Mutational analysis of a minibinder against a death-on-curing family toxin

The binding site on this type II toxin-antitoxin system death-on-curing family toxin, from Staphylococcaceae, posed a problem of mixed chemistry. Its largely helical surface placed leucine, isoleucine, valine and aromatic side chains among asparagines and basic residues, so a binder had to cover nonpolar patches while accommodating their polar neighbours. All structures and binding effects described here were computed, and experiments might show otherwise.

Target sequence: MTIESPKQEVYGRELYPTLKLKAANLYRNIIIKHIFFNGNKRTAVNALYVFLRLNGVTLTVGPDEFTEYTVRVATDKIEEKEIAEWLALHTKCTD

Starting 88-residue binder: SSESRRERIVERIIEIGQRIKIDDEEVRIALRRLIVSAVKAAMARDVRGIDHAIETFEALRDAPYVSPSLKSSLSEIISLLEEAREMS

Backbone model:
């Protein structure tokens, strides 16, 4: 965790951790609870992207790594909290 | 008929989606893809897909930085999807 944006982190600290958990919940539900739905992984990617960008957050990984992670979430049934931790490492505030 | 009503519901969802103003082209395209996926589920009477779409749009609507205009559009889309679900 860096210290270079204390106002942004203090202002949005409670909302930002909650935002990542909400993003993880949305993304995981699409991938896992609807695993037999055709196109669920693409839908999960689109939903997560829209959710994060509408809330000032940008993914820092490229499409190939994101796709690979999405497949791993489906295969390994990665838990919501672990996804939120992954998002913490692979997102930044959009400015 | 119920088929005709489903078609009108879908047409209304598409119309709302086309009116949504988002400056970021990539976000606009991704949101439109989510709307298309929801429309396909509604037309196919895919209850699981409809429920999924409702949950997705509720999460987007309820996020803290979504504009009032977008919240209103998403609420309309959600209500229309709920109607389509009840008919399925």
């Amino acid at each position: 965790m860096t210290i270079e944006s204390p106002k942004q982190e203090v202002y949005g600290r409670e909302l930002y951790p909650t935002l990542k958990l909400k993003a993880a919940n949305l993304y995981r539900n699409i991938i896992i609870k609807h695993i037999f739905f055709n196109g669920n992984k693409r839908t999960a990617v689109n939903a997560l992207y829209v959710f994060l960008r509408l809330n000032g957050v940008t993914l820092t990984v490229g499409p190939d790594e994101f796709t690979e992670y999405t497949v791993r979430v489906a295969t390994d049934k990665i838990e919501e909290k672990e996804i939120a931790e992954w998002l913490a490492l692979h997102t930044k505030c959009t400015d | 008929s119920s088929e005709s009503r489903r078609e009108r519901i879908v047409e209304r969802i598409i119309e709302i989606g086309q009116r949504i103003k988002i400056d970021d082209e990539e976000v606009r395209i991704a949101l439109r893809r989510l709307i298309v996926s929801a429309v396909k589920a509604a037309m196919a009477r895919d209850v699981r897909g409809i429920d999924h779409a409702i949950e997705t749009f509720e999460a987007l609507r309820d996020a803290p930085y979504v504009s009032p205009s977008l919240k209103s559009s998403l609420s309309e889309i959600i209500s229309l999807l709920e109607e389509a679900r009840e008919m399925s």

In the starting model, binder helix 2 lay against target N46, A47, Y49, V50, R53 and L54, and helix 3 against target L26, I30, H34, V50 and F51. The following loop reached target L19, F51, L54 and N55. Each design was made from, and compared with, the best one so far, termed the incumbent. Mutations always refer to the binder.

1. Y65R replaced a loop tyrosine that rested against target N55 and hydrogen-bonded to it through the binder backbone. The predicted effect was positive, and this design became the incumbent. R65 kept both interactions, adding a hydrogen bond to the backbone of target N55 and a salt bridge with target D95, although binder R33 lost contact with target N46. A flexible, cationic hydrogen-bond donor probably suited this polar edge.

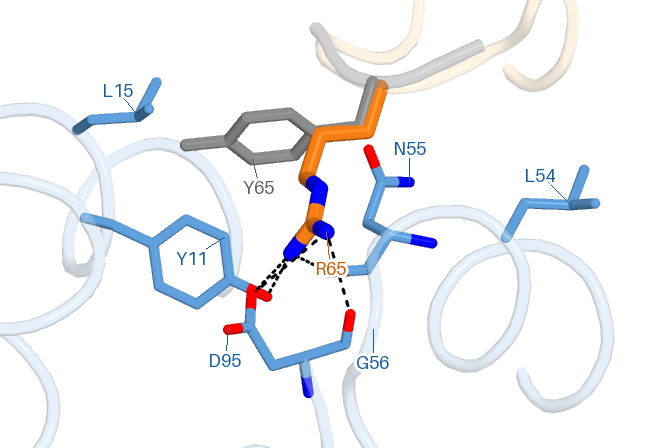
Y65R beside target L54, N55, G56 and D95, with the old side chain in gray, the new one in orange and target residues in blue. Each close-up shows one of several predicted models, with close polar atoms joined by dashes; the discussion ignores those that don't recur across predictions.

2. P64L changed the adjacent loop proline, which touched target L15 and L19. The predicted effect was neutral, so the incumbent stayed. L64 lay against target L54 instead, while binder T56 and A59 lost contact with target L26 and binder H52 reached target F37. Gains and losses may have cancelled.

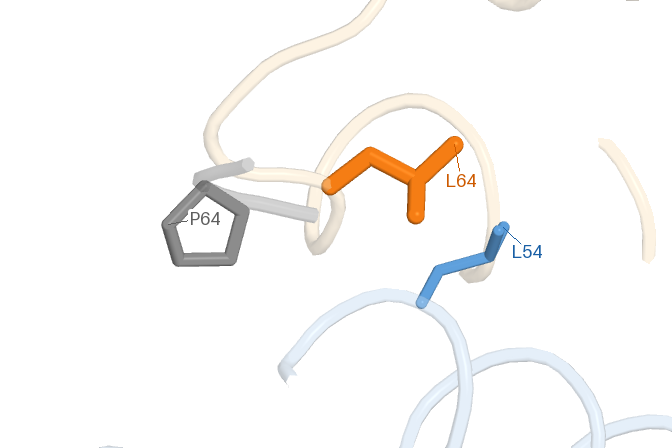
P64L near target L54, with the old binder superimposed on the new pose.

3. A30E+L34K+E55A+L70I spanned three helices. Binder A30 had grazed target N46, Y49 and V50; L34 had contacted target T43, N46 and A47; E55 had formed a salt bridge with target K33; and L70 had rested on target L54. The predicted effect was strongly negative, and the design was discarded. No reliable binding pose emerged. Burying new charges along helix 2 was a plausible cause, but the mutations could not be judged separately.

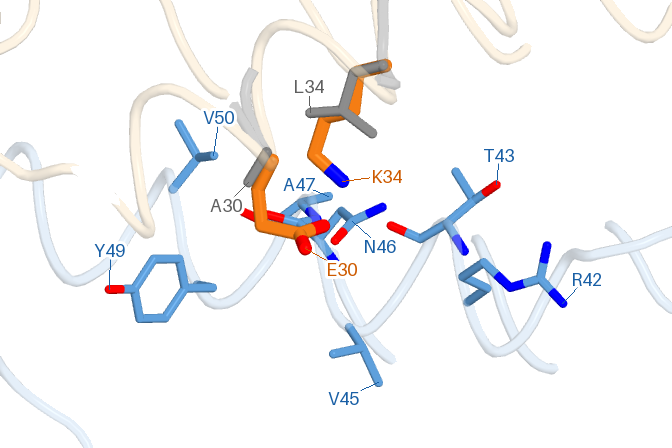
L34K and A30E near target T43, N46, A47, Y49 and V50, with the variant superimposed on the earlier pose.

4. R65F replaced the arginine that hydrogen-bonded to target N55 and paired with target D95. The incumbent was retained, because the predicted effect was negative. F65 contacted target L15 and N55 but formed neither the hydrogen bonds nor the salt bridge. Together with the original tyrosine, this suggested that an aromatic ring served less well here than arginine's polar reach.

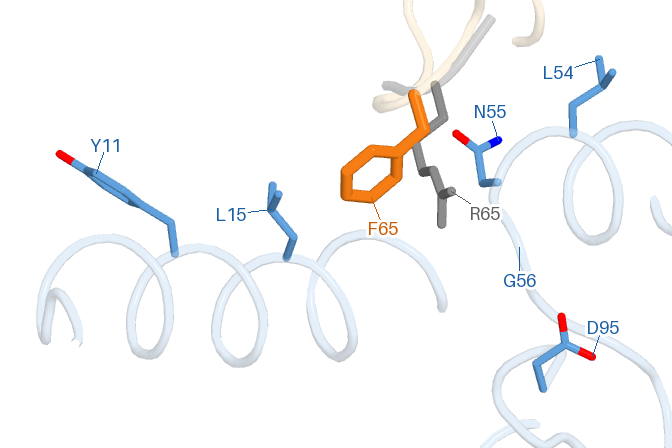
R65F among target L15, L54, N55 and D95.

5. R48E reversed the charge of a helix 3 residue that only brushed target K33 and F36. The model predicted no appreciable effect, and the mutation was not kept. E48 found no persistent partner, even with target K33 nearby. The position was probably too peripheral for its charge to matter.

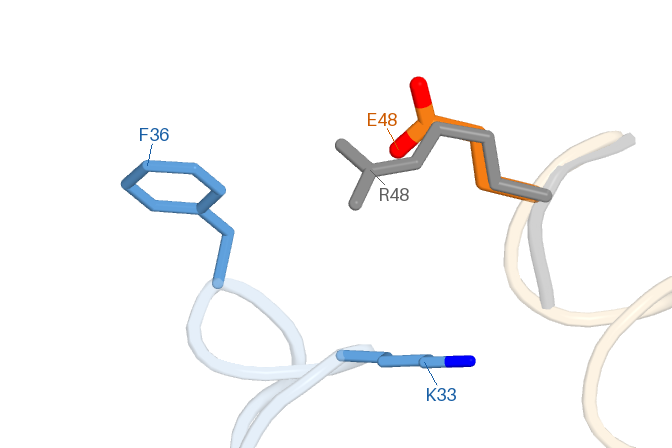
R48E near target K33 and F36.

6. V27T introduced a hydroxyl into helix 2, where valine had lain against target Y49, R53 and L54. With a neutral predicted effect, it left the incumbent in place. T27 contacted target V50 and R53. Threonine shares valine's branched shape, which may have sufficed at this partly polar spot.

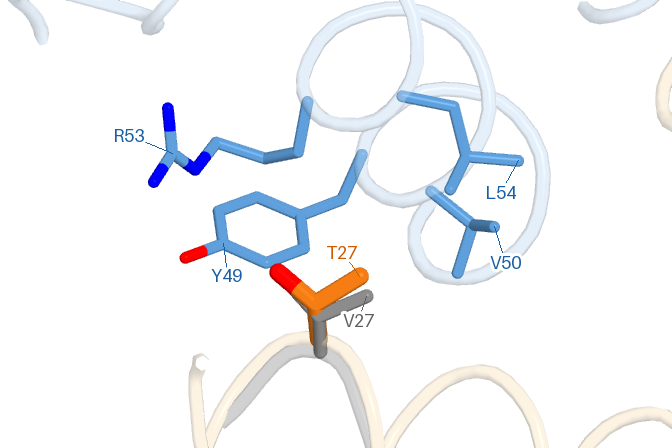
V27T beside target Y49, V50, R53 and L54.

7. A30E, this time alone, enlarged the helix 2 alanine that lightly touched target N46, Y49 and V50. Its predicted effect was negative, and it was dropped. E30 hydrogen-bonded to target N46 and lay against Y49, but binder R33 now sat close to the like-charged target R42. That repulsion, and the cost of removing water from a carboxylate, may have outweighed the new bond.

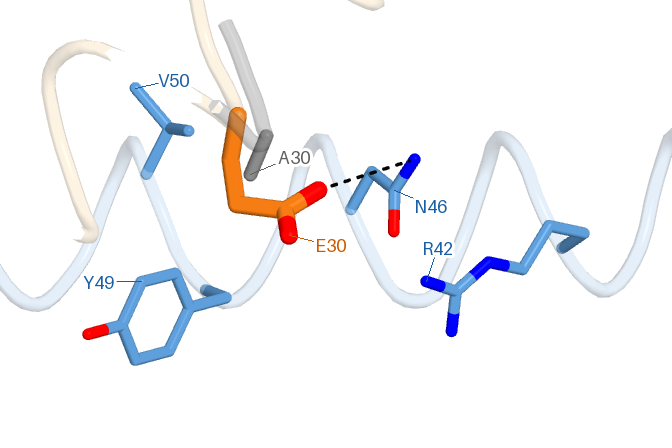
A30E near target R42, N46, Y49 and V50.

8. L60R substituted arginine for the helix 3 leucine seated on target V50 and F51. A large negative effect was predicted, and the incumbent stood. The model could no longer place the binder with confidence. Most likely this nonpolar patch needed hydrocarbon cover and offered nothing to compensate a buried charge.

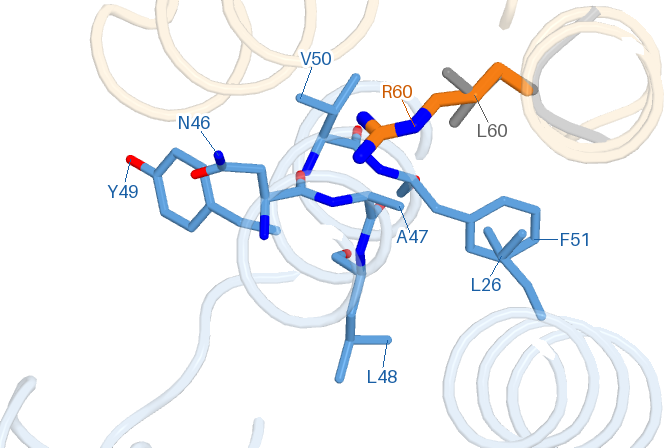
L60R near target L26, A47, V50 and F51, with the variant superimposed on the earlier pose.

9. P64A again replaced the loop proline that contacted target L15 and L19. Here the predicted effect was positive, giving a new incumbent with Y65R+P64A. The A64 backbone hydrogen-bonded to target N55. Binder R33, L34 and H52 gained contacts with target N46, V50 and I35, respectively, while H52 left target H34 and T56 loosened from target L26. Removing proline frees a backbone amide, but since leucine had brought no gain, alanine's small size probably also helped the loop settle.

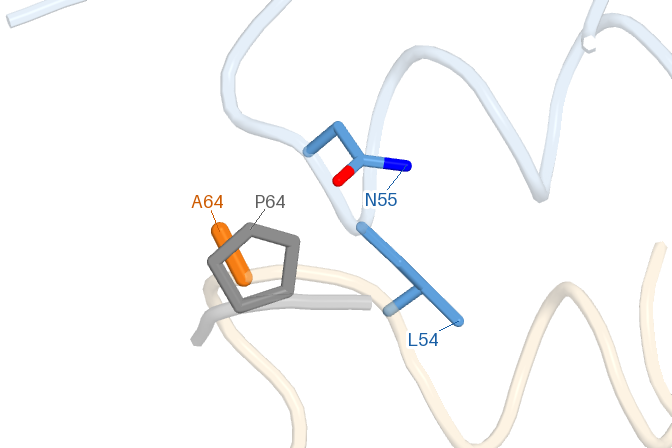
P64A beside target L54 and N55, with the old binder superimposed on the new pose.

10. E55D shortened a helix 3 glutamate that, in the new incumbent, merely skirted target L26 and N29. The predicted effect was negligible, and E55 was retained. D55 remained in marginal contact with target L26, so there was apparently little interaction to lose.

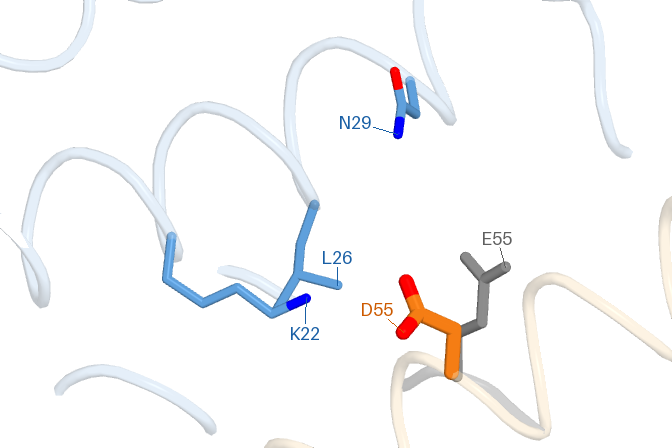
E55D near target K22, L26 and N29.

11. L34V trimmed the helix 2 leucine lying on target N46, A47 and V50. The incumbent was unchanged after a neutral prediction. V34 kept target N46 and A47 but no longer reached V50. Binder S37 and T56 picked up target T43 and L26, and H52 moved from target I35 to H34. The smaller side chain may have let its neighbours make up the difference.

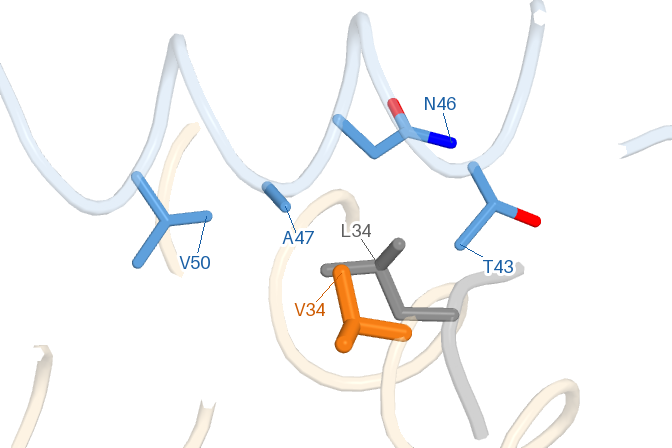
L34V against target T43, N46, A47 and V50.

12. A63L added bulk to the loop alanine that touched target L54. The effect was predicted to be negative, so alanine was kept. L63 and binder A64 contacted target F51, and E55 paired with target K33, but binder V27, A30 and L34 lost their respective contacts with target Y49, N46 and V50. The leucine probably levered helix 2 away from the surface.

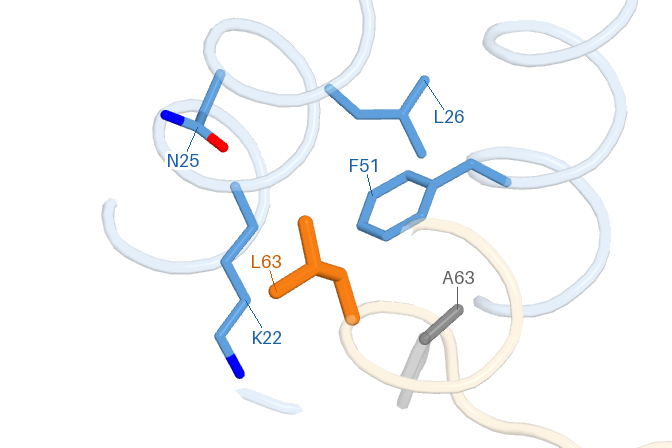
A63L near target K22, N25, L26 and F51, with the old binder superimposed on the new pose.

13. R48M removed the charge from the helix 3 arginine, now in slight contact with target K33, H34 and I35. No clear effect was predicted, and the mutation was set aside. M48 settled against target I35, but nonpolar contact at this rim seemed to be worth little.

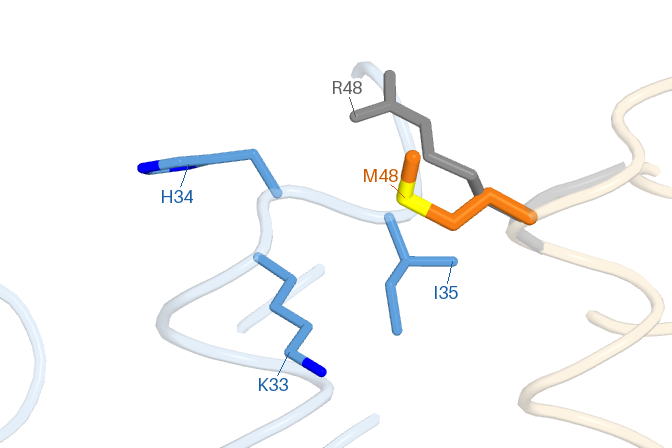
R48M beside target K33, H34 and I35.

14. E55V put a branched nonpolar residue in place of the glutamate that grazed target L26 and N29. The predicted effect was again neutral, and the incumbent remained. V55 made no lasting target contact. As with aspartate, the result suggested that this position contributed little.

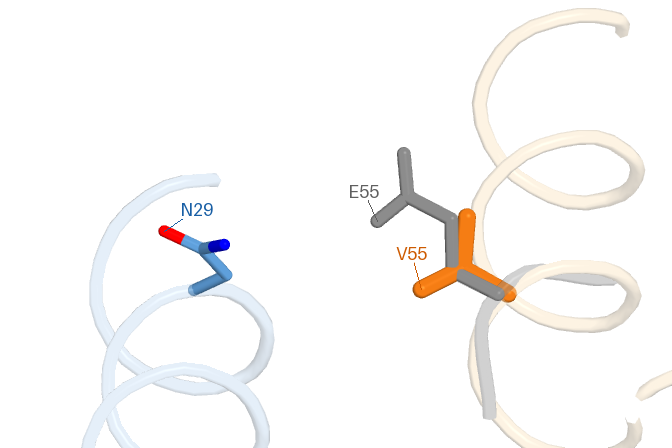
E55V near target N29.

15. T56M lengthened a helix 3 threonine that only just reached target L26, I30 and A47. Predicted binding was essentially unchanged, and the design was not adopted. M56 packed against target L26 and A47, while binder R33 lost target N46. Better filling of this nonpolar recess may have been offset by that loss.

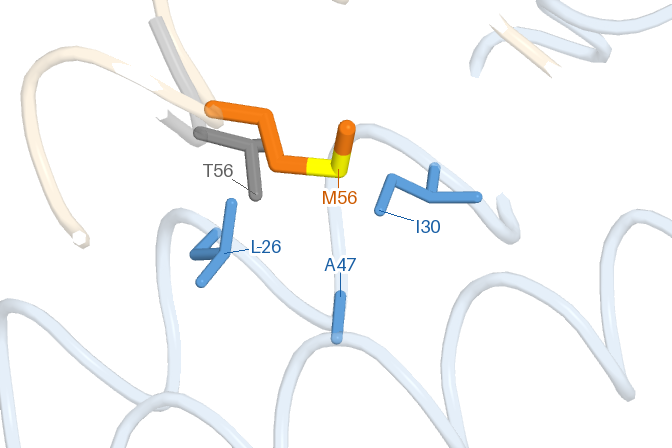
T56M among target L26, I30 and A47.

16. H52A truncated the helix 3 histidine that lay against target N29, I30, K33 and I35. Its predicted effect was neutral, leaving the incumbent as it was. A52 had no stable target contact, and the contacts alone did not explain this tolerance. Possibly the polar histidine had paid about as much to shed water as it gained by packing.

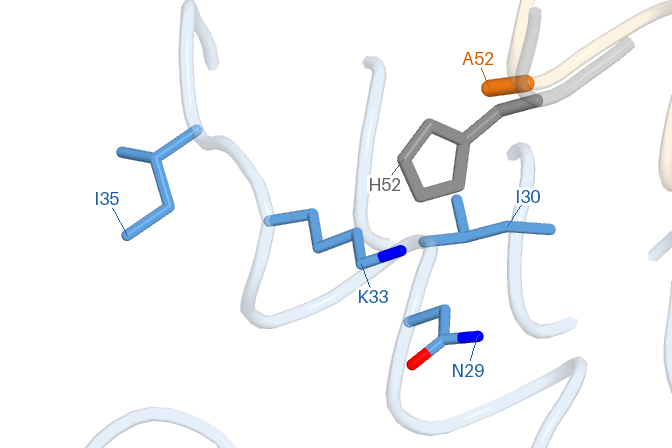
H52A near target N29, I30, K33 and I35.

17. D24Q+L34V+H52Y+T56I altered a loop and two helices. Binder D24 had formed a salt bridge with target R53; L34 had lain on target N46, A47 and V50; H52 had contacted target N29, I30, K33 and I35; and T56 had grazed target L26, I30 and A47. The combination had a positive predicted effect and became the incumbent. Y52 hydrogen-bonded to the backbone of target L26 and packed against L26, N29, I30 and I35. I56 contacted target I30 and A47, and V34 kept target N46 and A47. Q24 scarcely reached target R53, but binder E26 took over the salt bridge, giving up its hydrogen bond to target Y49. Fuller coverage around target I30 was a plausible explanation, although no single mutation could be credited and L34V alone had been neutral.

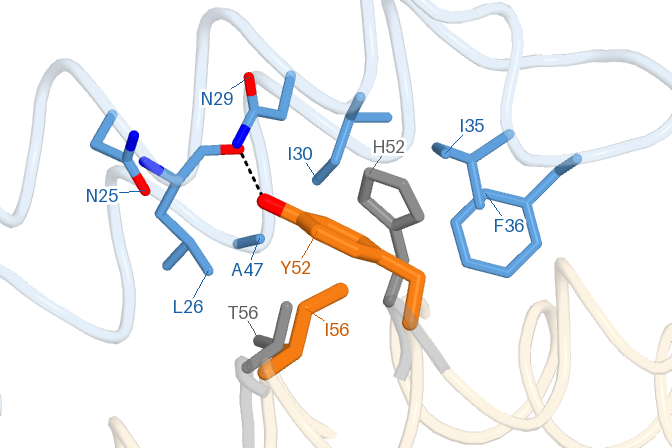
H52Y and T56I beside target L26, N29, I30, I35 and A47.

18. E26W+V34S+Y52M+V66Y changed both helices and the later loop. Binder E26 had rested on target Y49 and paired with R53; V34 had touched target N46 and A47; Y52 had been hydrogen-bonded to target L26 and packed around I30; and V66 had contacted target L54. The predicted effect was negative, and the incumbent was kept. The binder shifted: M52 moved to target H34, F37 and T43, and Y66 had no consistent partner. S34 hydrogen-bonded to target N46, and W26 stayed on target Y49 without the salt bridge. Binder L31 and S37 lost target V50 and F36. New polar contacts apparently failed to repay the lost packing, but individual contributions were unresolved.

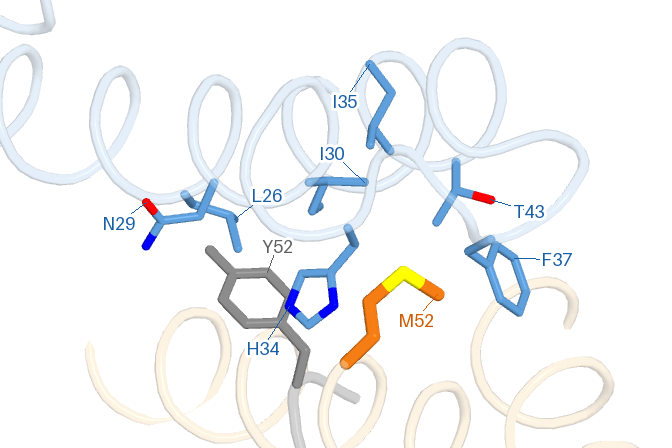
Y52M among target L26, I30, H34, F37 and T43.

Design 17 was the best overall, carrying D24Q+L34V+H52Y+T56I+P64A+Y65R. Its interface was modelled with confidence, and the predicted effect relative to the start was strongly positive.

Final binder sequence: SSESRRERIVERIIEIGQRIKIDQEEVRIALRRVIVSAVKAAMARDVRGIDYAIEIFEALRDAARVSPSLKSSLSEIISLLEEAREMS

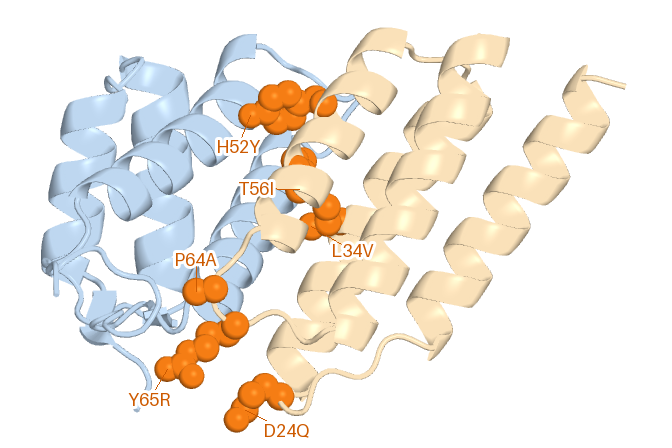
The final complex, with the target in pale blue, the binder in pale orange and side chains that differ from the start as orange spheres.

The predictions favored a nonpolar centre with polar contacts at its margins. Binder L60 covered target V50, F51 and L54, supported by L31, A59, V66 and L70. Position 34 accepted leucine or valine against target N46 and A47, and position 27 accepted valine or threonine. Y52 and I56 covered the region around target I30, and an acidic residue paired with target R53, though these features were favored only as part of a combination.

In the loop, the predictions favored alanine at binder positions 63 and 64, with the A64 backbone bonded to target N55, and arginine over aromatic residues at 65. In the final model R65 lay against target L54, N55 and G56 and bonded to the L54 backbone without the earlier D95 salt bridge, so that pairing appeared dispensable. Binder positions 48 and 55 tolerated varied chemistry. The predictions argued against positive charge at 60, glutamate in place of the small A30, and extra bulk at 63, even where the larger side chain made new contacts of its own.